# Side-chain swaps in a nanobody against a phage protein

The target was a phage protein from Eubacteriales, or possibly one domain of it. The site spanned several helices, a stretch of strand and the adjoining loops.

Target sequence: MKYNKSEIMKSAWEMVRKIKCSMSRALKEAWAEAKIKAMKSIKFVDGMEITSPNGFTRILNRWTKYDRDRVYINGGSRKGDGYVELNTGRAHLNGTLVYQEQIAEMILNMDFGA

The binder was a 114-residue nanobody, with both chains numbered sequentially rather than by an antibody scheme.

Starting sequence: QVQLVETGGGLVQPGGSLRLSCTASGFTVEYYTMTWYRQAPGKQRELVAVIIGINGRTNYTDSVRGRFTISRDNTKNMVYLQMNSLKPEDTAVYYCNVQFGSSWGQGTQVTVSS

Predicted complex (target, then binder):
Amino acid sequence: MKYNKSEIMKSAWEMVRKIKCSMSRALKEAWAEAKIKAMKSIKFVDGMEITSPNGFTRILNRWTKYDRDRVYINGGSRKGDGYVELNTGRAHLNGTLVYQEQIAEMILNMDFGA
Amino acid sequence: QVQLVETGGGLVQPGGSLRLSCTASGFTVEYYTMTWYRQAPGKQRELVAVIIGINGRTNYTDSVRGRFTISRDNTKNMVYLQMNSLKPEDTAVYYCNVQFGSSWGQGTQVTVSS
């Protein structure tokens, strides 16, 4: 997967201008947005690995039963990081850590074959 | 810095309509799942509506389905909640949030009373 570094840099500079944040902060956000956007072209496969923009790698497992269709975020702690309910778009995370939130958003943007 | 500013609340009679606006800065609403929550006095904050990821799929809590519509304007970096057929039980402070963000705005008061 290739990223357009020029477009990422442009996005970062626009953030600096519009919201007066540091260039370092703007770059982190612009890269996260690019990685989230890239998920639109990624087809979900049960058991696949995912890596957050800030470097945390986790394993995704899909579980479907009755009216629930969930993607669990595993491979970190024993309790896991939580899950995303695909039918509602809600994340049920075992915390508010940045990587958990980033992975949840990446999942919500993936191709689930419908 | 992520900031969310809600506007458009007010006093309205039962059966009336309001449109809430959420102005976002520090991130691009297009890439993230955005939510409206509400909190009535003495109650816990509850999810009202969600617009999911870049594709913009929507979902609603049952009590508002068919009456409320979440939408966004990516060019203005704004999210909206169109509220129709308002009932007294819709009275609450309404907040928008990026689903995974920890930043909350002041909210906007909606009061439905005769």
């Amino acid at each position: 997967m290739k990223y357009n570094k020029s477009e990422i840099m442009k996005s970062a500079w626009e953030m600096v201008r519009k919201i007066k944040c540091s260039m370092s902060r703007a770059l982190k956000e612009a890269w996260a947005e690019a990685k989230i956007k890239a998920m639109k072209s990624i087809k979900f496969v049960d058991g696949m690995e995912i890596t957050s923009p800030n470097g945390f790698t986790r394993i995704l497992n899909r579980w479907t039963k009755y009216d629930r269709d969930r993607v669990y975020i595993n491979g970190g702690s024993r309790k896991g990081d939580g899950y995303v309910e695909l039918n509602t778009g809600r994340a049920h995370l075992n915390g508010t850590l940045v990587y958990q939130e980033q992975i949840a958003e990446m999942i919500l943007n993936m191709d689930f074959g419908a | 810095q992520v900031q969310l500013v809600e506007t458009g609340g007010g006093l309205v009679q039962p059966g009336g309509s309001l449109r809430l606006s959420c102005t976002a800065s520090g991130f691009t609403v297009e890439y993230y799942t955005m939510t409206w929550y509400r909190q009535a006095p003495g109650k816990q904050r509850e999810l009202v509506a969600v617009i999911i990821g870049i594709n913009g799929r929507t979902n609603y809590t049952d009590s508002v389905r068919g009456r409320f519509t979440i939408s966004r304007d990516n060019t203005k970096n704004m999210v909206y909640l169109q509220m129709n057929s308002l009932k007294p039980e819709d009275t609450a402070v309404y907040y928008c949030n990026v689903q995974f963000g920890s930043s909350w705005g002041q909210g906007t008061q909606v009061t439905v009373s005769s």

All structures and binding effects described here came from computation, not experiment. Each variant was built on the running best and compared with it.

## 1. Tyr32 to Phe and Asn55 to Tyr

Swapping Tyr32 to Phe and Asn55 to Tyr was predicted to weaken binding greatly. In CDR1, Tyr32 had hydrogen-bonded to the target's Glu29, while Asn55 in CDR2 only grazed its Lys40. The variant could not be placed reliably, so either the missing hydroxyl or the added ring may have been responsible.

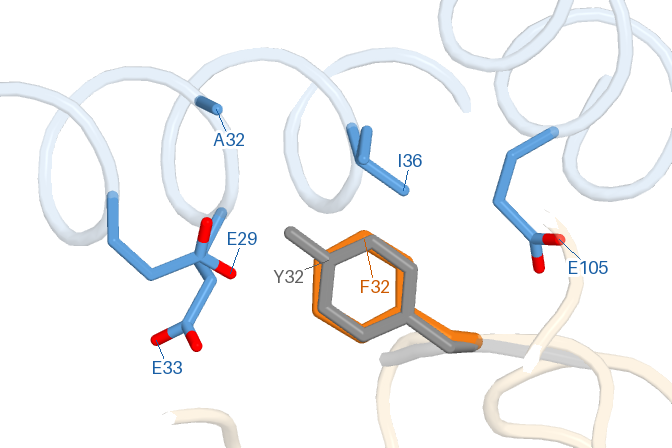
Tyr32 to Phe, overlaid on the earlier pose near Glu29, Glu33 and Glu105, with the old side chain gray, the new one orange and target residues blue. These views use one predicted model apiece and draw its polar contacts as dashes; the text counts only contacts that most of the models share.

## 2. Gln99 to Tyr

Gln99 to Tyr was predicted to destabilize the complex severely. This CDR3 glutamine had hydrogen-bonded to the backbone of the target's Gly89 and Ala91. No dependable pose emerged, plausibly because a bulky ring could not reproduce an amide's fit against the strand.

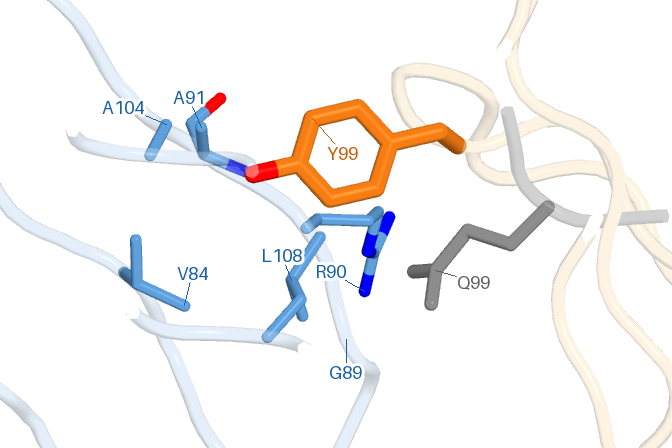
Gln99 to Tyr beside target Gly89, Arg90 and Ala91.

## 3. Phe100 to Met and Ser102 to Asn

Together, Phe100 to Met and Ser102 to Asn were predicted to strengthen binding, making this the running best. Phe100 had rested against the target's Ala91, Leu93, Glu101 and Ala104; flexible Met lay along its Glu101 and Gln102. Binder position 102 made no lasting contact either way, but the neighboring Gly101 gained a backbone hydrogen bond to target Glu101. CDR3 may have settled better, though neither swap was tested alone.

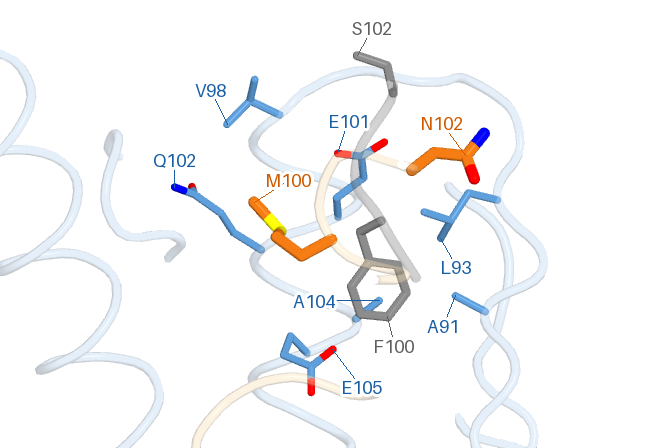
Phe100 to Met and Ser102 to Asn, with target Ala91, Leu93, Glu101 and Gln102.

## 4. Asn55 to His and Gly101 to Pro

Asn55 to His with Gly101 to Pro was predicted to stabilize the complex, and both were carried forward. Where Asn55 had only brushed the target, His hydrogen-bonded to the backbone of its Lys40 and Asn109 and lay against Asp111. Pro gave up glycine's hydrogen bond but may have stiffened CDR3, so the credit could not be divided. CDR1 contacts also shifted, with Thr33 now reaching target Gly89.

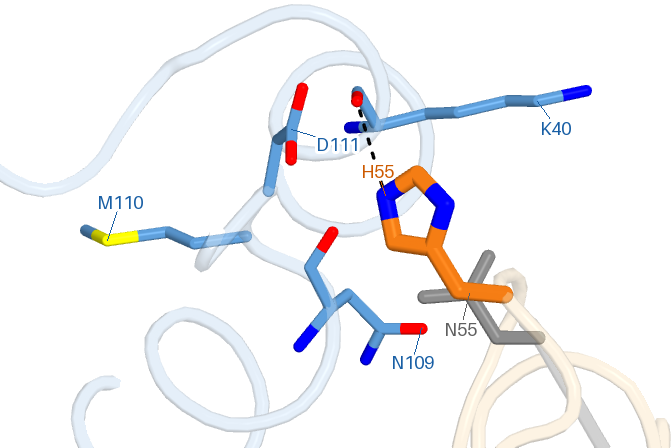
Asn55 to His among target Lys40, Asn109, Met110 and Asp111.

## 5. Thr33 to Glu

A large predicted weakening of binding followed the swap of Thr33 to Glu. The small CDR1 threonine had nestled against the target's Gly89 and hydrogen-bonded to its backbone. The variant's placement was uncertain, but a longer side chain probably lacked room, and its charge may have clashed with target Glu105.

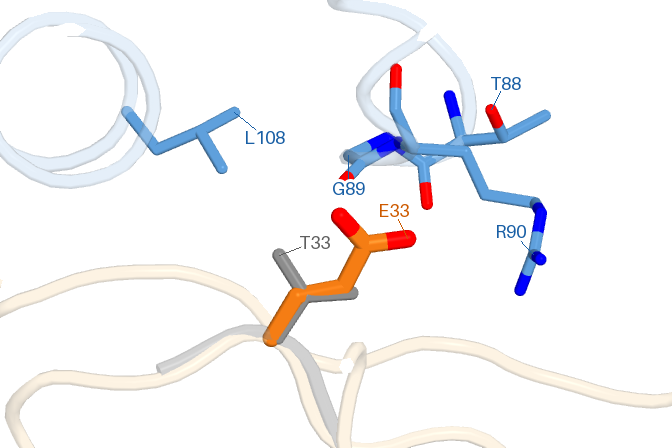
Thr33 to Glu, overlaid on the earlier pose near target Thr88, Gly89 and Arg90.

## 6. Val50 to Thr and Arg57 to Leu

Val50 to Thr plus Arg57 to Leu, both in CDR2, was predicted to destabilize the complex greatly. Val50 had leaned on the target's Thr88, and Arg57 had skimmed its Phe112. No reliable pose was found, and these modest contacts did not explain so large a loss.

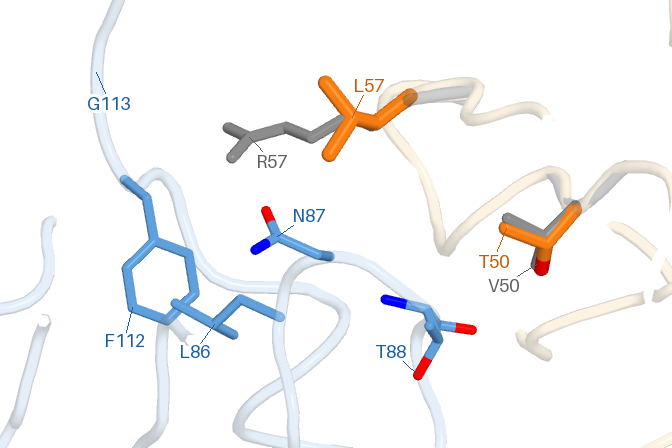
Arg57 to Leu and Val50 to Thr, overlaid on the earlier pose near target Leu86, Thr88 and Phe112.

## 7. Asn59 to Trp

Asn59 to Trp was predicted to strengthen binding and became the running best. The CDR2 asparagine had hydrogen-bonded to the backbone of target Asn87, whereas Trp lay against target Thr88. Its broad ring probably covered this loop well enough to repay the lost bond. In CDR1, Thr33 left target Gly89, while Thr28 and Tyr32 regained contacts with the target helix carrying Glu33.

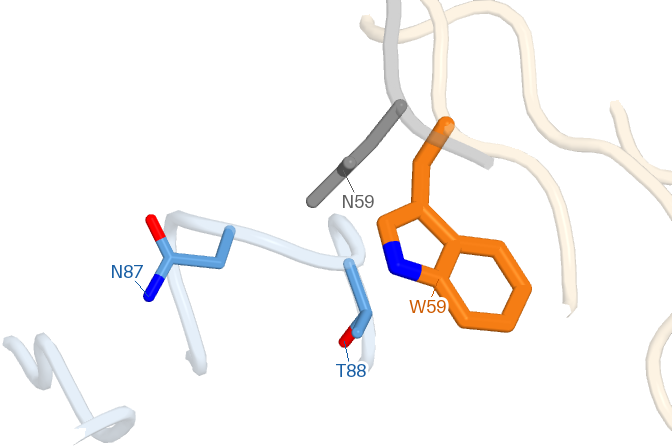
Asn59 to Trp next to target Asn87 and Thr88.

## 8. Val50 to Gln and Ile54 to Leu

The pairing of Val50 to Gln and Ile54 to Leu was predicted to weaken binding sharply. Val50 now sat against the target's Arg90, and Ile54 in CDR2 fitted among its Lys37, Lys40 and Asn109. With no trustworthy pose, either added polarity at 50 or altered branching at 54 could have been the cause.

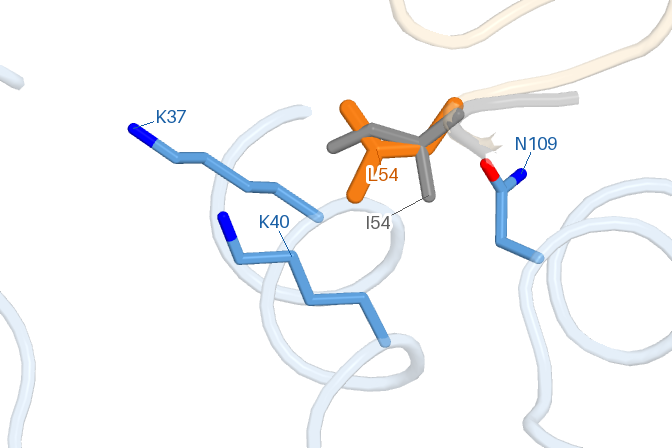
Ile54 to Leu among target Lys37, Lys40 and Asn109.

## 9. Gln99 to Glu

Gln99 to Glu was predicted to destabilize the complex severely. Glu formed a salt bridge with the target's Arg90, but glutamine's hydrogen bonds to the backbone of target Gly89 and Ala91 vanished. A carboxylate cannot donate hydrogen bonds as an amide does, and the new charge pair apparently did not compensate.

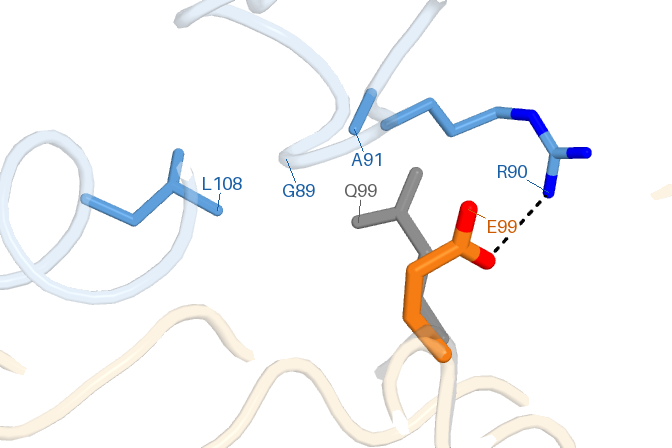
Gln99 to Glu beside target Gly89, Arg90 and Ala91.

## 10. Tyr31 to Leu and Thr33 to Gln

Changing Tyr31 to Leu and Thr33 to Gln in CDR1 was predicted to weaken binding greatly. Tyr31 had covered the target's Glu33 and Lys37, while Thr33 hydrogen-bonded to its Glu105. The resulting pose was unreliable. Crowding at position 33 would fit both Gln and the earlier Glu, though losing the ring could also have mattered.

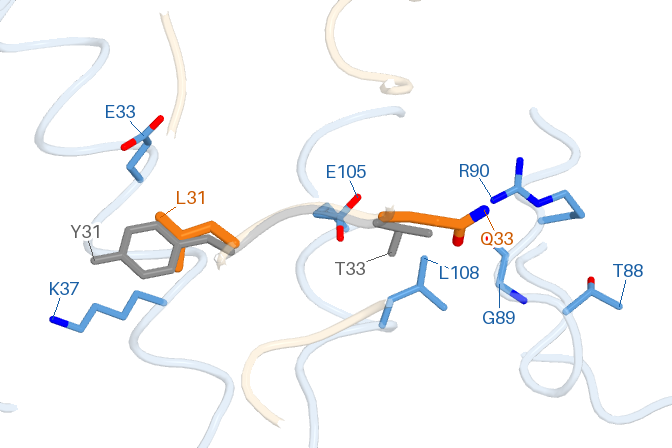
Tyr31 to Leu and Thr33 to Gln, overlaid on the earlier pose near target Glu33, Lys37 and Glu105.

## 11. Gly26 to Gln

Gly26 to Gln was predicted to weaken binding. Gln made fuller contact with the target's Ile19, but the binder's Thr33 lost a hydrogen bond to target Glu105, and Gln99 eased off target Ala91. Replacing this flexible CDR1 glycine may have traded central contacts for a peripheral one.

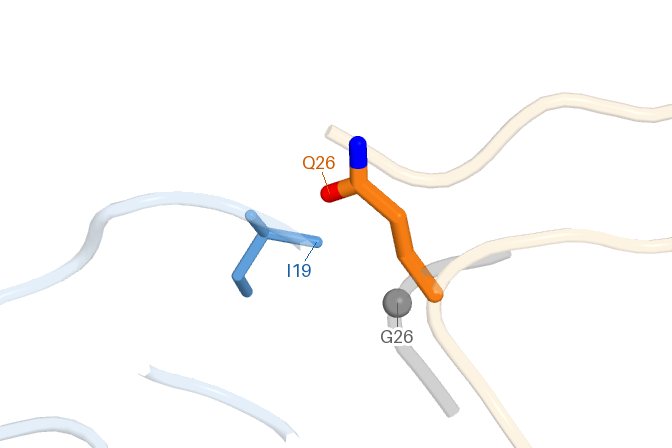
Gly26 to Gln near target Ile19.

## 12. Val50 to Asp and Ile54 to Leu

Val50 to Asp, combined with Ile54 to Leu, was predicted to destabilize the complex greatly. Asp offered an opposite charge where Val50 had met the target's Arg90, yet no convincing pose resulted. Leu again replaced the snugly fitted Ile54, so neither swap could be blamed alone.

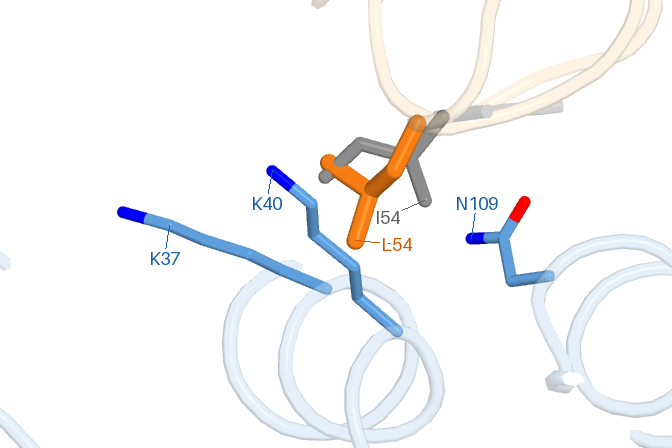
Ile54 to Leu, overlaid on the earlier pose among target Lys37, Lys40 and Asn109.

## 13. Thr28 to Ile and Ile54 to Phe

With Thr28 to Ile and Ile54 to Phe, binding was predicted to weaken. In CDR1, Ile28 touched the target's Glu33 without threonine's hydrogen bonds, and Tyr31 and Tyr32 lost contacts with that helix. Phe54 kept the backbone hydrogen bond to target Asn109 but no longer met Lys37. Either change could have loosened the fit.

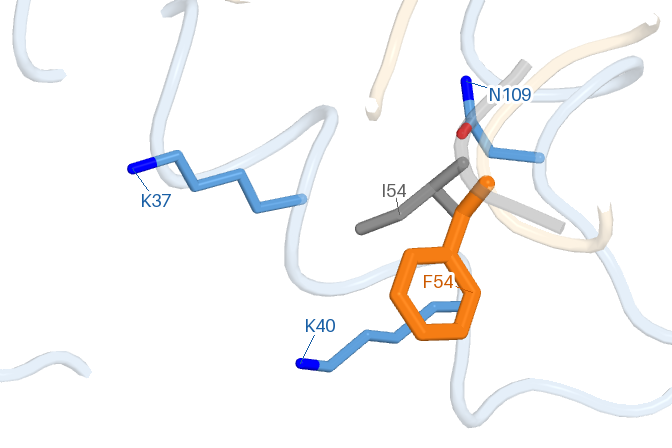
Ile54 to Phe with target Lys37, Lys40 and Asn109.

## 14. Thr28 to Ile and Tyr31 to Phe

Thr28 to Ile alongside Tyr31 to Phe was predicted to destabilize the complex. Phe31 preserved tyrosine's contacts with the target's Glu33, Lys37 and Asn109, whereas Ile28 scarcely reached Glu33. The lost threonine hydrogen bonds seemed the likelier cause, although that swap was never isolated.

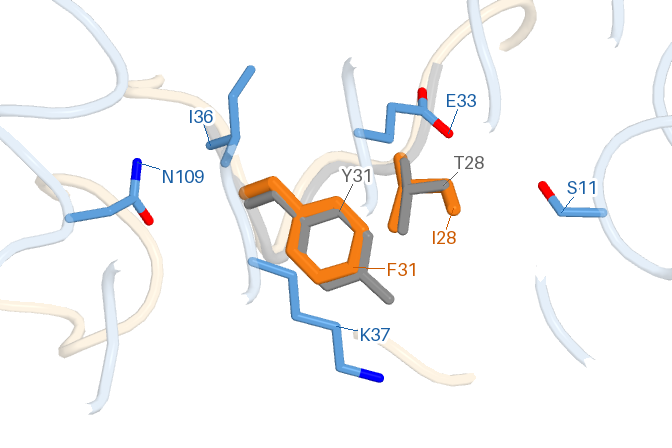
Tyr31 to Phe and Thr28 to Ile near target Glu33, Lys37 and Asn109.

## 15. Arg57 to Leu

On its own, Arg57 to Leu was predicted to weaken binding drastically. In the running best, Arg57 hydrogen-bonded to the backbone of target Leu86, which a leucine side chain cannot do. The variant could not be positioned with confidence. This suggested a need for a long, polar side chain, and the same swap may have contributed to the loss in variant 6.

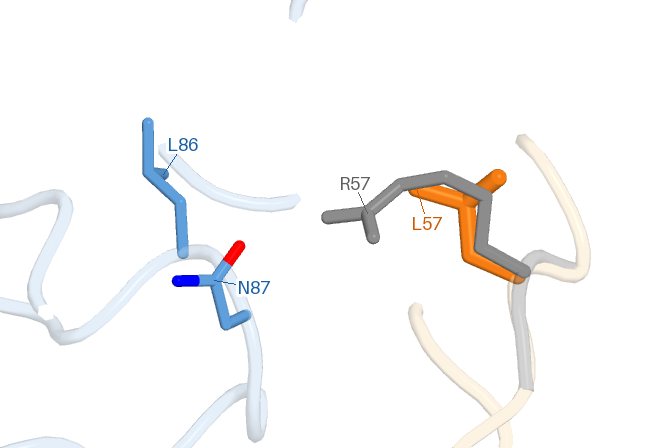
Arg57 to Leu, overlaid on the earlier pose beside target Leu86 and Asn87.

## 16. Trp59 to Phe and Pro101 to Val

Trp59 to Phe with Pro101 to Val was predicted to destabilize the complex greatly. Phe still met the target's Thr88, and Val, like Pro, only grazed its Glu101. Elsewhere, the binder's Thr35, His55 and Met100 lost contacts with target Arg90, Lys40 and Ala91, respectively. A smaller ring or looser CDR3 may have shifted the binder, but the local contacts offered little explanation.

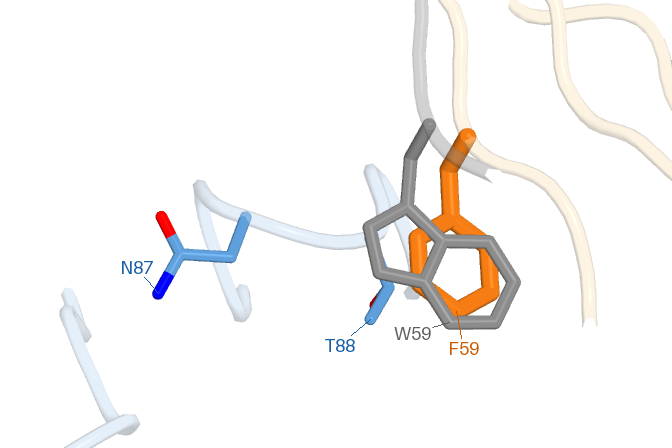
Trp59 to Phe next to target Asn87 and Thr88.

## The final design

Variant 7 was the best overall, carrying Asn55 to His, Asn59 to Trp, Phe100 to Met, Gly101 to Pro and Ser102 to Asn. Its interface was modelled with confidence, and it was predicted to bind far more strongly than the starting design.

Final sequence: QVQLVETGGGLVQPGGSLRLSCTASGFTVEYYTMTWYRQAPGKQRELVAVIIGIHGRTWYTDSVRGRFTISRDNTKNMVYLQMNSLKPEDTAVYYCNVQMPNSWGQGTQVTVSS

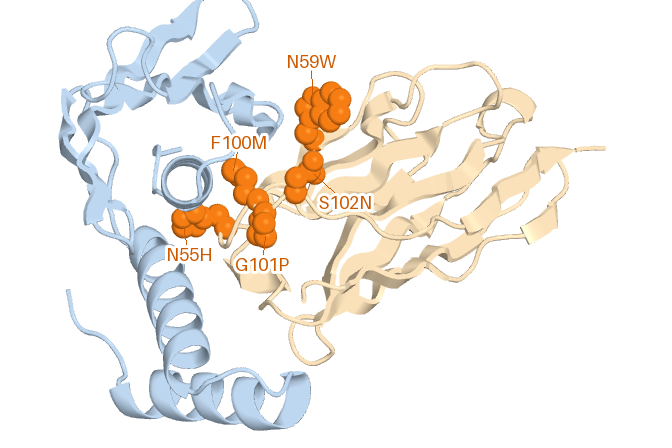
The final complex, with the target pale blue, the binder pale orange and side chains that differ from the start as orange spheres.

## What this target wants from a binder

The predictions favored hydrogen bonds to the target's exposed backbone, supplied by a neutral amide at binder position 99, Arg at 57 and His at 55. They also favored small hydroxyl side chains at binder positions 28 and 33, facing target Glu33 and Glu105.

Close packing completed the modelled interface: the binder's aromatic rings at 31 and 32 lay on the helices, Ile54 by target Lys37 and Lys40, Trp59 on target Thr88 and Met100 by target Ala91 and Ala104. The binder's Thr35, Tyr37, Leu47 and Val50 surrounded target Arg90. Support for several of these choices, and for Pro101, came only from paired swaps.

The predictions argued against longer side chains at binder position 33, Gln in place of Gly26, Leu at 57, and a ring or acid at 99. Polar replacements for Val50 and reshaping of Ile54 also fared poorly, though always alongside another swap. A new salt bridge or peripheral contact was not favored when it came at the cost of existing hydrogen bonds.